The target is the transglycosylase SLT domain-containing protein from Actinomycetes, possibly just one domain of it, and the starting design is a 73-residue helical minibinder.

Target sequence: RGSFQDYALAQLGGDSSEFSCLESLWGKESGWNPNAQNRSSTAYGIPQFLDSTWASTGIAKTSDGYRQIDAGLIYIDSRYGSPCGAWSHSKSTGWY

Starting design: SEEEREAALSDFRAMARNSGAPDPREKREGLRDGLRAVREAPASASPAEFLPAFLDAFDERFEELLRERRRRQ

The two are predicted to dock like this:
């Protein structure tokens, strides 16, 4: 488990159940690569945020993986309530 | 701006095209409703507003069709 994953677990207060969902979600999205760029959309970074999604978080789009995690957790909390909520949505619809 | 709206619509179509879902009809109809909500957003709307407009409409239709399918089983 890399530094990004360790940081995310810490931000979740060490909650291993929620972290497991987050790991699955962002593994599917980007393989936890902060430079991942979708070929056919603006989806970018560890959380694969569209430009619209970046705009919704109040954090400027960035290649800094730790800031990406900060933005990702803000959005997940606001929209889905939790990483496991976001993962459930992704499994059901194909995205979060 | 209208440029931002068109860019958001392009992104939402690409996201839907590249994703997996259990039932293509539910996803297709949700996408139709989500895209309509973005097109119908006020002229003053920004990218931060296009996303929830899309997601709220998509999720509402998607969940509605899932509930209908489950009731008919």
């Amino acid at each position: 488990r890399g530094s990004f994953q360790d940081y995310a677990l810490a931000q979740l207060g060490g909650d291993s159940s929620e972290f497991s969902c987050l790991e699955s979600l962002w593994g599917k999205e980007s393989g936890w690569n902060p430079n991942a760029q979708n070929r056919s959309s603006t989806a970018y970074g560890i959380p694969q945020f569209l430009d619209s999604t970046w705009a919704s978080t109040g954090i400027a789009k960035t290649s800094d993986g730790y800031r990406q995690i900060d933005a990702g957790l803000i959005y997940i909390d606001s929209r889905y309530g939790s990483p496991c909520g976001a993962w459930s949505h992704s499994k059901s619809t194909g995205w979060y | 701006s209208e440029e931002e709206r068109e860019a958001a619509l392009s992104d939402f179509r690409a996201m839907a095209r590249n994703s997996g879902a259990p039932d293509p009809r539910e996803k297709r109809e949700g996408l139709r409703d989500g895209l309509r909500a973005v097109r119908e957003a006020p002229a003053s709307a920004s990218p931060a507003e296009f996303l929830p407009a899309f997601l709220d409409a998509f999720d509402e239709r998607f969940e509605e069709l899932l509930r209908e399918r489950r009731r008919r089983q």

Every structure and every effect on binding described here is a computational prediction, not a measurement.

The binder sits mainly on its first and third helices. On helix 1, Asp11 and Asn18 hydrogen-bond to the target's Thr42 and Ser40, while Phe12 and Met15 rest against target Leu50. Helix 3 runs from the target's Ser52 and Ala55 past Arg79, which forms salt bridges with binder Asp56 and Asp59, and on to the target's His89, Ser92 and Thr93. Side chains from all three helices meet target Trp95. Each variant edits the incumbent, the best design so far, and is compared with it.

## Variant 1: Gly20Met, Phe58Val

Loop residue Gly20 grazes the target's Thr93 and Gly94, and Phe58, on helix 3, packs against target Thr93 and Trp95. Relative to the incumbent, this pair is likely very detrimental to binding. Met20 and Val58 both touch Trp95, but the valine does not reach Thr93. Losing the aromatic ring may be the cost, though replacing a flexible loop glycine could also contribute.

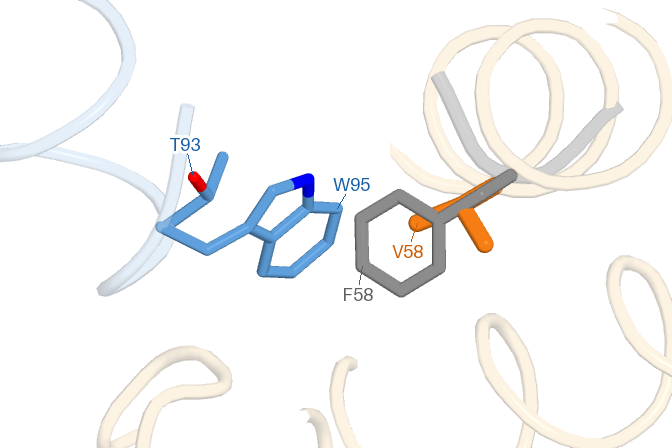
Phe58Val beside target Thr93 and Trp95, with the old side chain gray, the new one orange and target residues blue. Throughout, dashed lines are the polar contacts of just the one model drawn; some don't hold up in repeat predictions, and the text doesn't count them.

## Variant 2: Leu55Pro, Phe58Asp, Leu66Ile

All three edits fall on helix 3, where Leu55 leans on target Arg79, Phe58 covers target Thr93 and Trp95, and Leu66 brushes target Ser92. On a quick pass, the set seems to hurt predicted binding badly. No reliable pose emerges. A proline within the helix and a charge in place of a packed ring are both plausible causes.

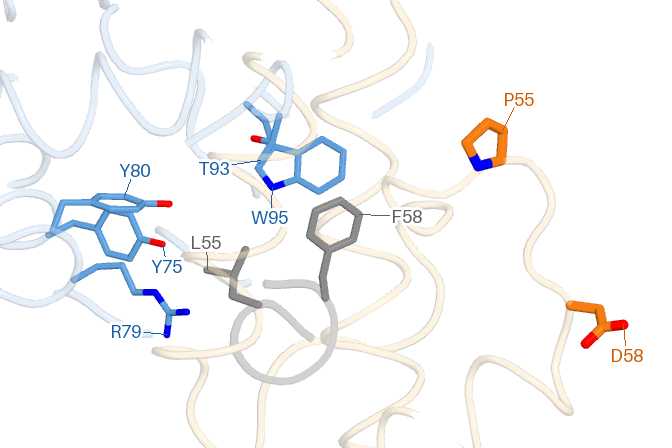
Leu55Pro and Phe58Asp laid onto the earlier design's pose, near target Tyr75, Arg79, Thr93 and Trp95.

## Variant 3: Phe54Leu

Phe54, on helix 3, lies against target Trp95. The variant gives a large predicted loss of affinity. The binder can no longer be placed with confidence. Since leucine is still hydrophobic, the position probably needs the size or flat face of the ring, whether to meet the tryptophan or to brace the binder's own fold.

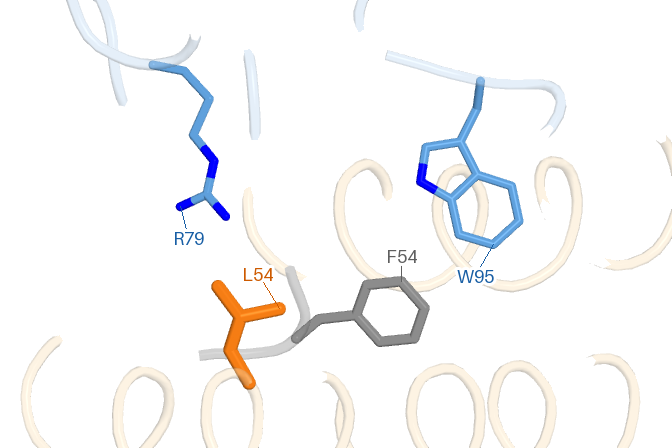
Phe54Leu laid onto the earlier design's pose, near target Arg79 and Trp95.

## Variant 4: Phe62Leu

Further along helix 3, Phe62 rests on the target's Ser92 and Thr93. The Phe62Leu variant is predicted to leave the binder less able to bind. Leu62 only skims Thr93, and new contacts elsewhere, including those of binder Ser19 and Ala21 with that threonine, do not compensate. The smaller side chain apparently covers too little of this patch.

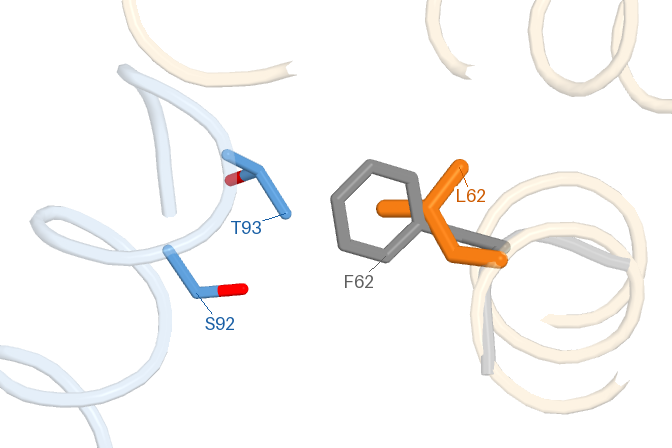
Phe62Leu beside target Ser92 and Thr93.

## Variant 5: Lys27Arg, Leu55Gln, Leu66Arg

Lys27, on helix 2, touches target Trp95; Leu55 packs against target Arg79; and Leu66 just reaches target Ser92. The computed consequence is that binding improves, and this variant becomes the incumbent. Gln55 keeps the Arg79 packing, adds Trp95, and hydrogen-bonds to target Tyr75 and Arg79. Arg27 has no lasting contact and Arg66 remains marginal. Binder Ser19 gains a hydrogen bond to the target's Thr93 backbone, while binder Asn18 loses its bond to target Ser40. An amide matching polar neighbours is the most visible explanation, but the glutamine is not tested alone.

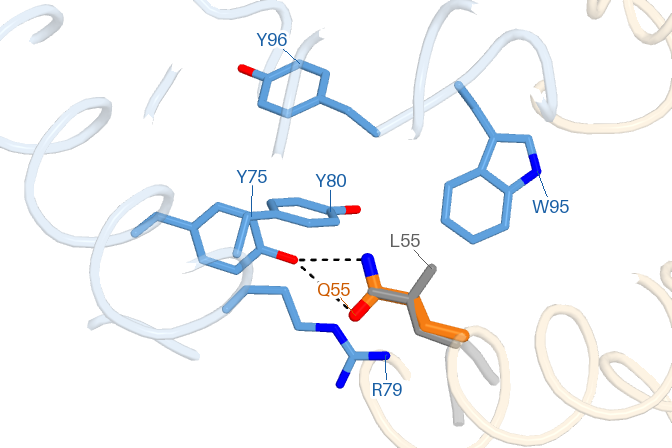
Leu55Gln among target Tyr75, Arg79, Tyr80, Trp95 and Tyr96.

## Variant 6: Ser19Val, Asp56Asn

Ser19, on helix 1, bonds to the target's Thr93 backbone and touches target Gly94, while Asp56 forms a salt bridge with target Arg79. With these edits, predicted binding suffers. Val19 has no hydroxyl to offer and makes no stable contact, and Asn56 reduces the salt bridge to a hydrogen bond. Either change could explain the decline.

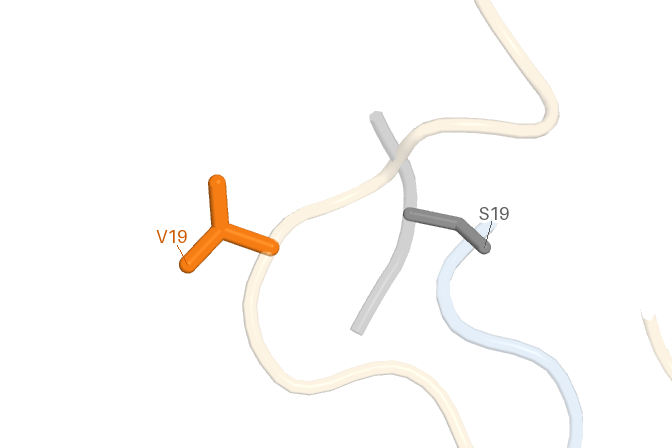
Ser19Val with the old binder laid onto the new pose and no target residue close enough to draw.

## Variant 7: Ala48Lys, Gln55Met, Phe62Leu

Ala48 sits against the target's Ala55 and Ser56. Gln55 bonds to target Tyr75 and Arg79, and Phe62 covers target Ser92 and Thr93. The combination is likely to be strongly detrimental to binding. Lys48 retains only Ser56, Leu62 retains only Thr93, and Met55 packs on target Arg79 and Trp95 without the hydrogen bonds. Phe62Leu was unfavorable alone, and the lost polar contacts may add to that cost.

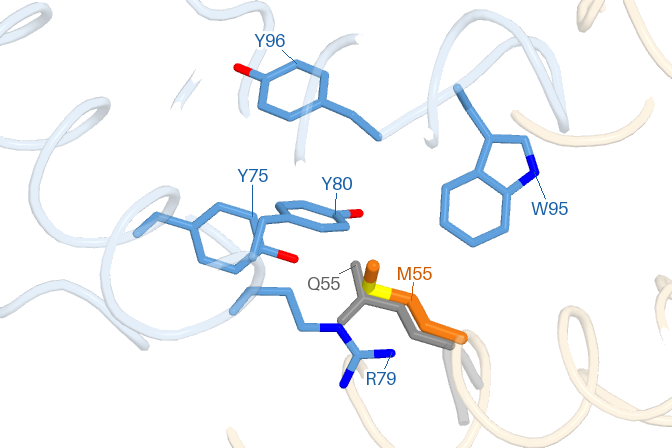
Gln55Met among target Tyr75, Arg79, Tyr80, Trp95 and Tyr96.

## Variant 8: Pro24Thr

Pro24 lies in the loop before helix 2 and has no consistent contact with the target. At first look, Pro24Thr seems to help predicted binding, so it joins the incumbent. Thr24 also stays clear of the target. Binder Arg27 now bonds to the target's Thr93 backbone, Ser19 stops doing so, and binder Ala48 and Leu51 lose some packing. Removing the proline may let the loop settle differently, but the contacts do not clearly explain the gain.

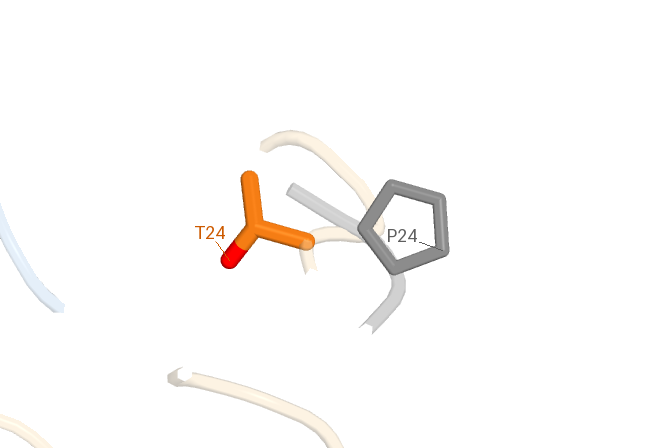
Pro24Thr, with no target residue close enough to draw.

## Variant 9: Ala48His

Ala48, near the start of helix 3, touches target Ala55. This variant yields a predicted affinity loss. His48 keeps that contact and binder Leu51 regains target Tyr75, but binder Pro47 leaves target Ser52 and binder Asp59 loses a contact with target Trp95. A bulkier side chain here may nudge the helix out of position.

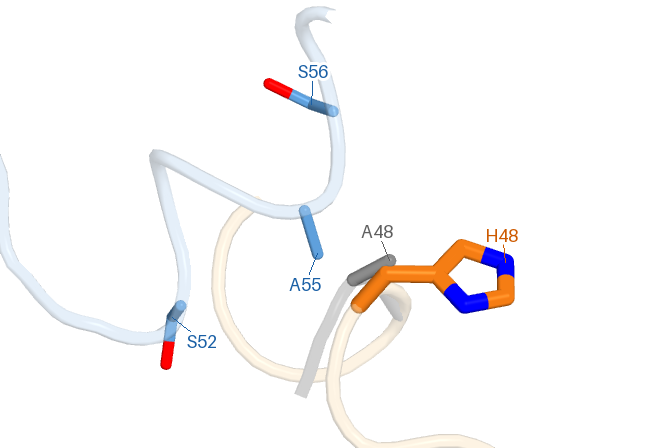
Ala48His beside target Ser52, Ala55 and Ser56.

## Variant 10: Leu51Lys

Leu51, on helix 3, packs against the target's Ser52 and Thr53. The Leu51Lys variant is expected to leave the binder about as able to bind as before, and the incumbent stays. Lys51 hydrogen-bonds to the target's Thr53, Tyr75 and Tyr96 backbone, while binder Gln55 trades its bond to target Arg79 for one to Tyr80. Packing is lost at position 51 and at binder Met15 and Pro47, so gains and losses may roughly cancel.

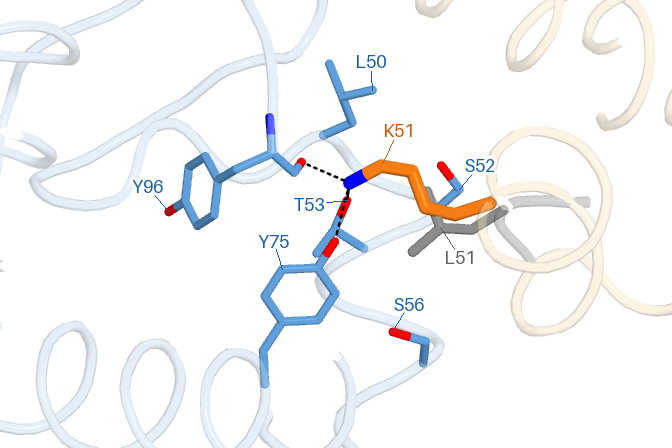
Leu51Lys near target Ser52, Thr53, Tyr75 and Tyr96.

## Variant 11: Phe58Ala

Phe58 spans the target's Thr93 and Trp95. The modelled consequence of this edit is that binding worsens sharply. Ala58 scarcely reaches Trp95, and binder Gln55 and Asp59 lose their packing on it too, despite some new hydrogen bonds elsewhere. This edit isolates position 58 and suggests that its ring holds the surrounding helix against the tryptophan.

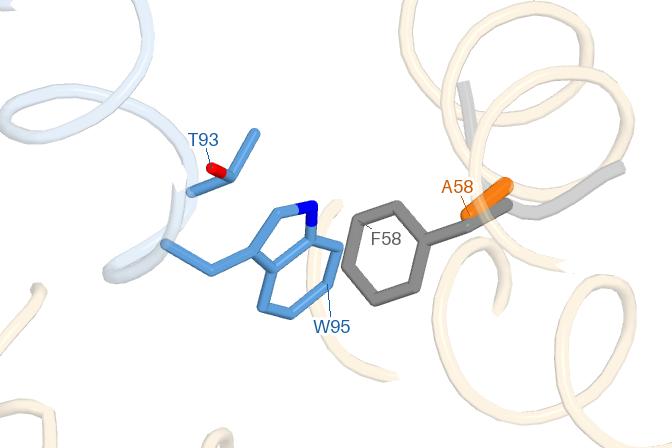
Phe58Ala beside target Thr93 and Trp95.

## Variant 12: Asp11Arg

Asp11, on helix 1, hydrogen-bonds to both the side chain and backbone of target Thr42, and also touches target Leu50. With Asp11Arg, predicted binding suffers severely. No trustworthy pose remains. A short carboxylate can accept hydrogen bonds from the threonine, a job that a long, positive donor probably cannot take over.

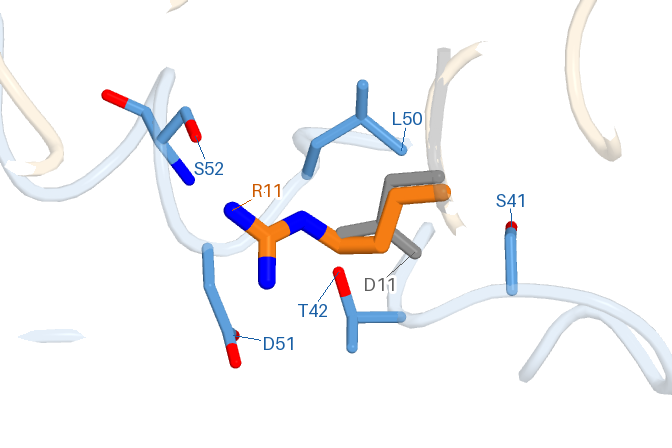
Asp11Arg laid onto the earlier design's pose, near target Ser41, Thr42, Leu50 and Asp51.

## Variant 13: Arg27Leu, Pro52Lys

Arg27 bonds to the target's Thr93 backbone, while Pro52, within helix 3, makes no regular target contact. Together the edits are likely beneficial for binding, and both pass into the incumbent. Leu27 packs against Thr93, and Lys52 lies near target Arg79, a pairing of like charges. Binder Asn18 recovers its bond to target Ser40, and the bond from binder Gln55 to Arg79 becomes a backbone one. Better packing at 27 or a more regular helix without the proline may outweigh the repulsion; the two cannot be separated here.

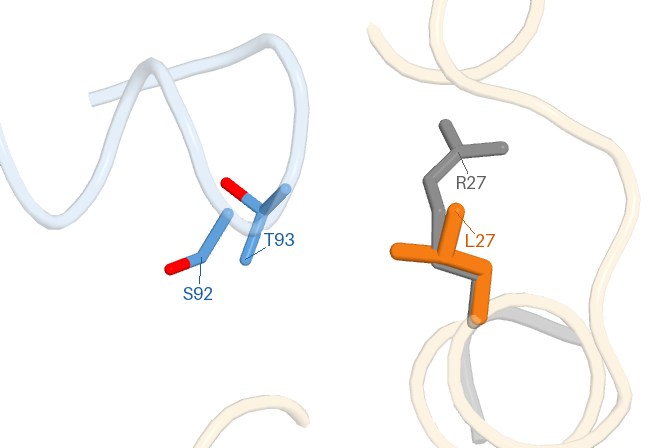
Arg27Leu beside target Ser92 and Thr93.

## Variant 14: Asp11Lys

In the new incumbent, Asp11 still bonds to target Thr42 and touches target Leu50. A quick pass suggests that Asp11Lys greatly hurts predicted binding. As with arginine, the complex has no dependable pose. Both results fit a need for a short, acidic acceptor, although they do not distinguish the effect of length from that of charge.

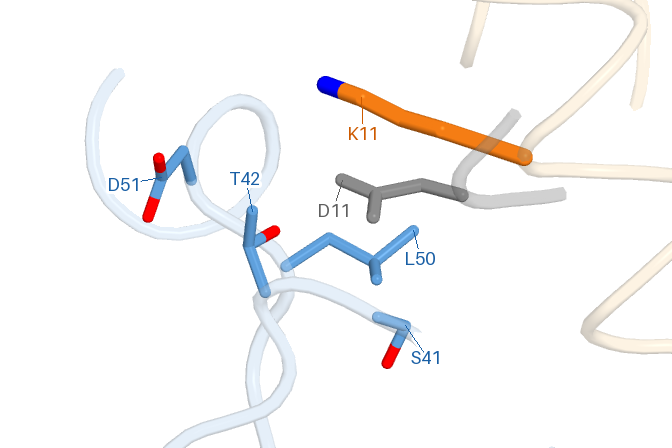
Asp11Lys near target Ser41, Thr42, Leu50 and Asp51.

## Variant 15: Met15Ala, Asn18Met, Pro47Lys

On helix 1, Met15 lies against target Trp95 and Asn18 bonds to the target's Asn38 and Ser40. Pro47, on helix 3, touches target Ser52. The variant brings a steep predicted loss of affinity. Ala15 only grazes target Leu50, Met18 only grazes Ser40, and Lys47 packs on the target's Ser52 and Ala55. Helix 1 gives up both packing and hydrogen bonds, a likely cause that cannot be pinned on one edit.

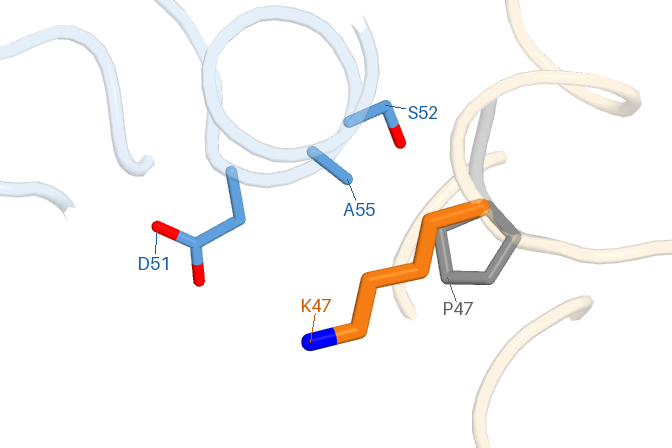
Pro47Lys beside target Asp51, Ser52 and Ala55.

## Variant 16: Gln55Met, Phe58Leu

Gln55 bonds to target Tyr75 and Arg79 and packs on Arg79 and Trp95, while Phe58 covers target Thr93 and Trp95. This variant is predicted to leave the binder far less able to bind. Met55 keeps only Trp95, and Leu58 has no firm contact. Binder Leu27, Phe54 and Phe62 also lose packing, suggesting that the whole patch loosens. That agrees with Phe58Ala, though the methionine may share the blame.

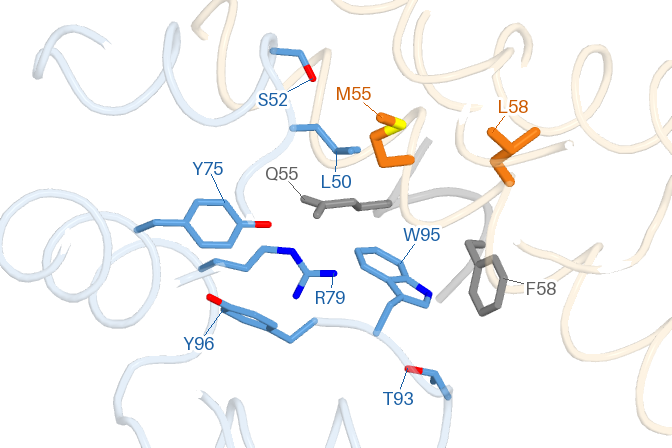
Gln55Met and Phe58Leu near target Tyr75, Arg79, Thr93 and Trp95.

## Variant 17: Ala48Val, Phe58Val

Ala48 now touches target Ser56, and Phe58 rests on target Thr93 and Trp95. For this pair, computed binding worsens greatly. Val48 adds a contact with target Ala55, but Val58 hardly meets Trp95, and binder Gln55 loses both its Trp95 packing and its backbone bond with target Arg79. The missing ring is the likelier cause, given the earlier results at 58.

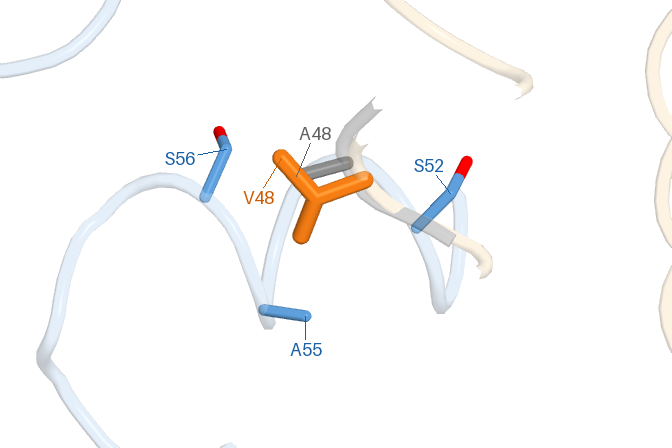
Ala48Val beside target Ser52, Ala55 and Ser56.

## Variant 18: Asp59Glu

Asp59, on helix 3, forms a salt bridge with target Arg79 and both bonds to and packs against target His89. With Asp59Glu, binding is predicted to suffer. Glu59 preserves the salt bridge and hydrogen bond but not the packing, and binder Gln55 loses its backbone bond with Arg79. The charge is unchanged, so the extra methylene probably spoils a close fit.

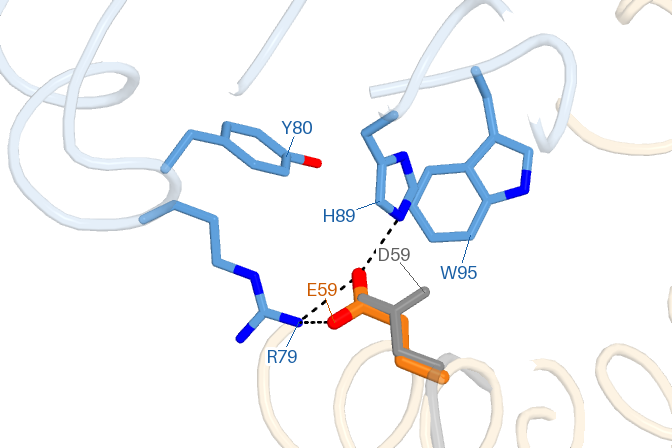
Asp59Glu near target Arg79, Tyr80, His89 and Trp95.

## Variant 19: Leu51Gln

Leu51 rests against the target's Ser52 and Thr53. Relative to the incumbent, Leu51Gln is likely detrimental to binding. Gln51 keeps the packing and adds hydrogen bonds to target Thr53 and Tyr75, so the contacts do not explain the loss. As with lysine, extra bonds bring no predicted gain, perhaps because they only replace bonds to water.

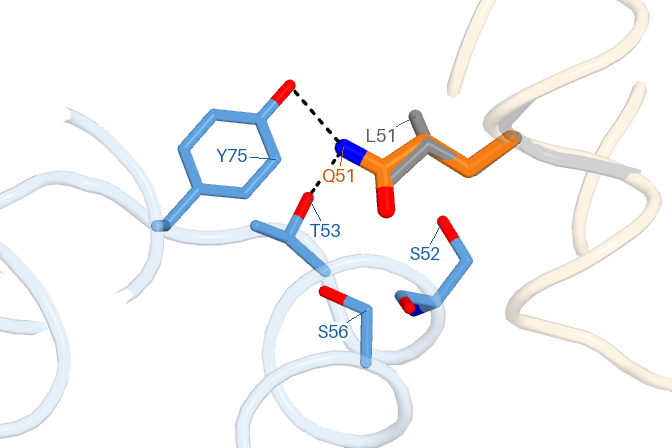
Leu51Gln near target Ser52, Thr53, Ser56 and Tyr75.

## The final design and what the target wants

The best design is variant 13, which carries Pro24Thr, Lys27Leu (by way of arginine), Pro52Lys, Leu55Gln and Leu66Arg. It is predicted to bind far better than the start, with a confidently modelled interface.

Final design: SEEEREAALSDFRAMARNSGAPDTRELREGLRDGLRAVREAPASASPAEFLKAFQDAFDERFEELRRERRRRQ

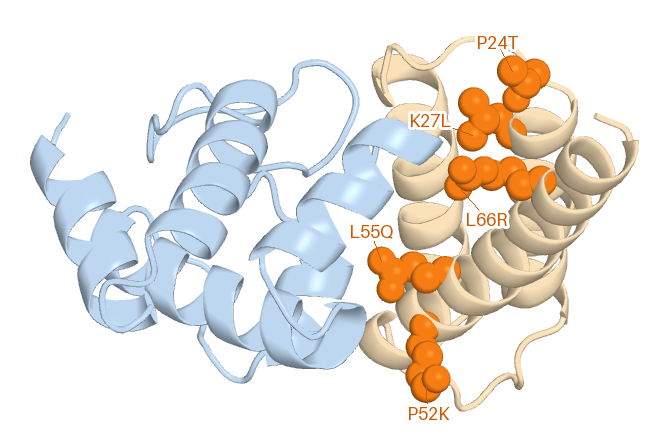
The final complex, with the target pale blue, the binder pale orange and side chains that differ from the start as orange spheres.

The predictions favor an aromatic stripe on binder helix 3, with Phe54 and Phe58 against target Trp95 and Phe62 over target Ser92 and Thr93. Shrinking any of these rings is unfavorable, especially at 54 and 58. They also favor short acidic side chains at binder positions 11 and 59, the first for target Thr42 and the second for target Arg79 and His89. Positive residues at 11 are best avoided, and even glutamate falls short at 59.

On evidence from combined edits only, the predictions favor binder Gln55 beside target Tyr75 and Arg79, Asp56 paired with that arginine, Leu27 against target Thr93, and keeping Met15, Asn18 and Ser19 on helix 1. Binder position 48 appears to suit a small residue, and at 51 neither polar replacement beats leucine. Threonine is preferred to proline at 24, and the best design also drops the proline at 52. Extra hydrogen bonds alone are no assurance of better predicted binding, particularly when they come at the expense of packing around the target's Trp95.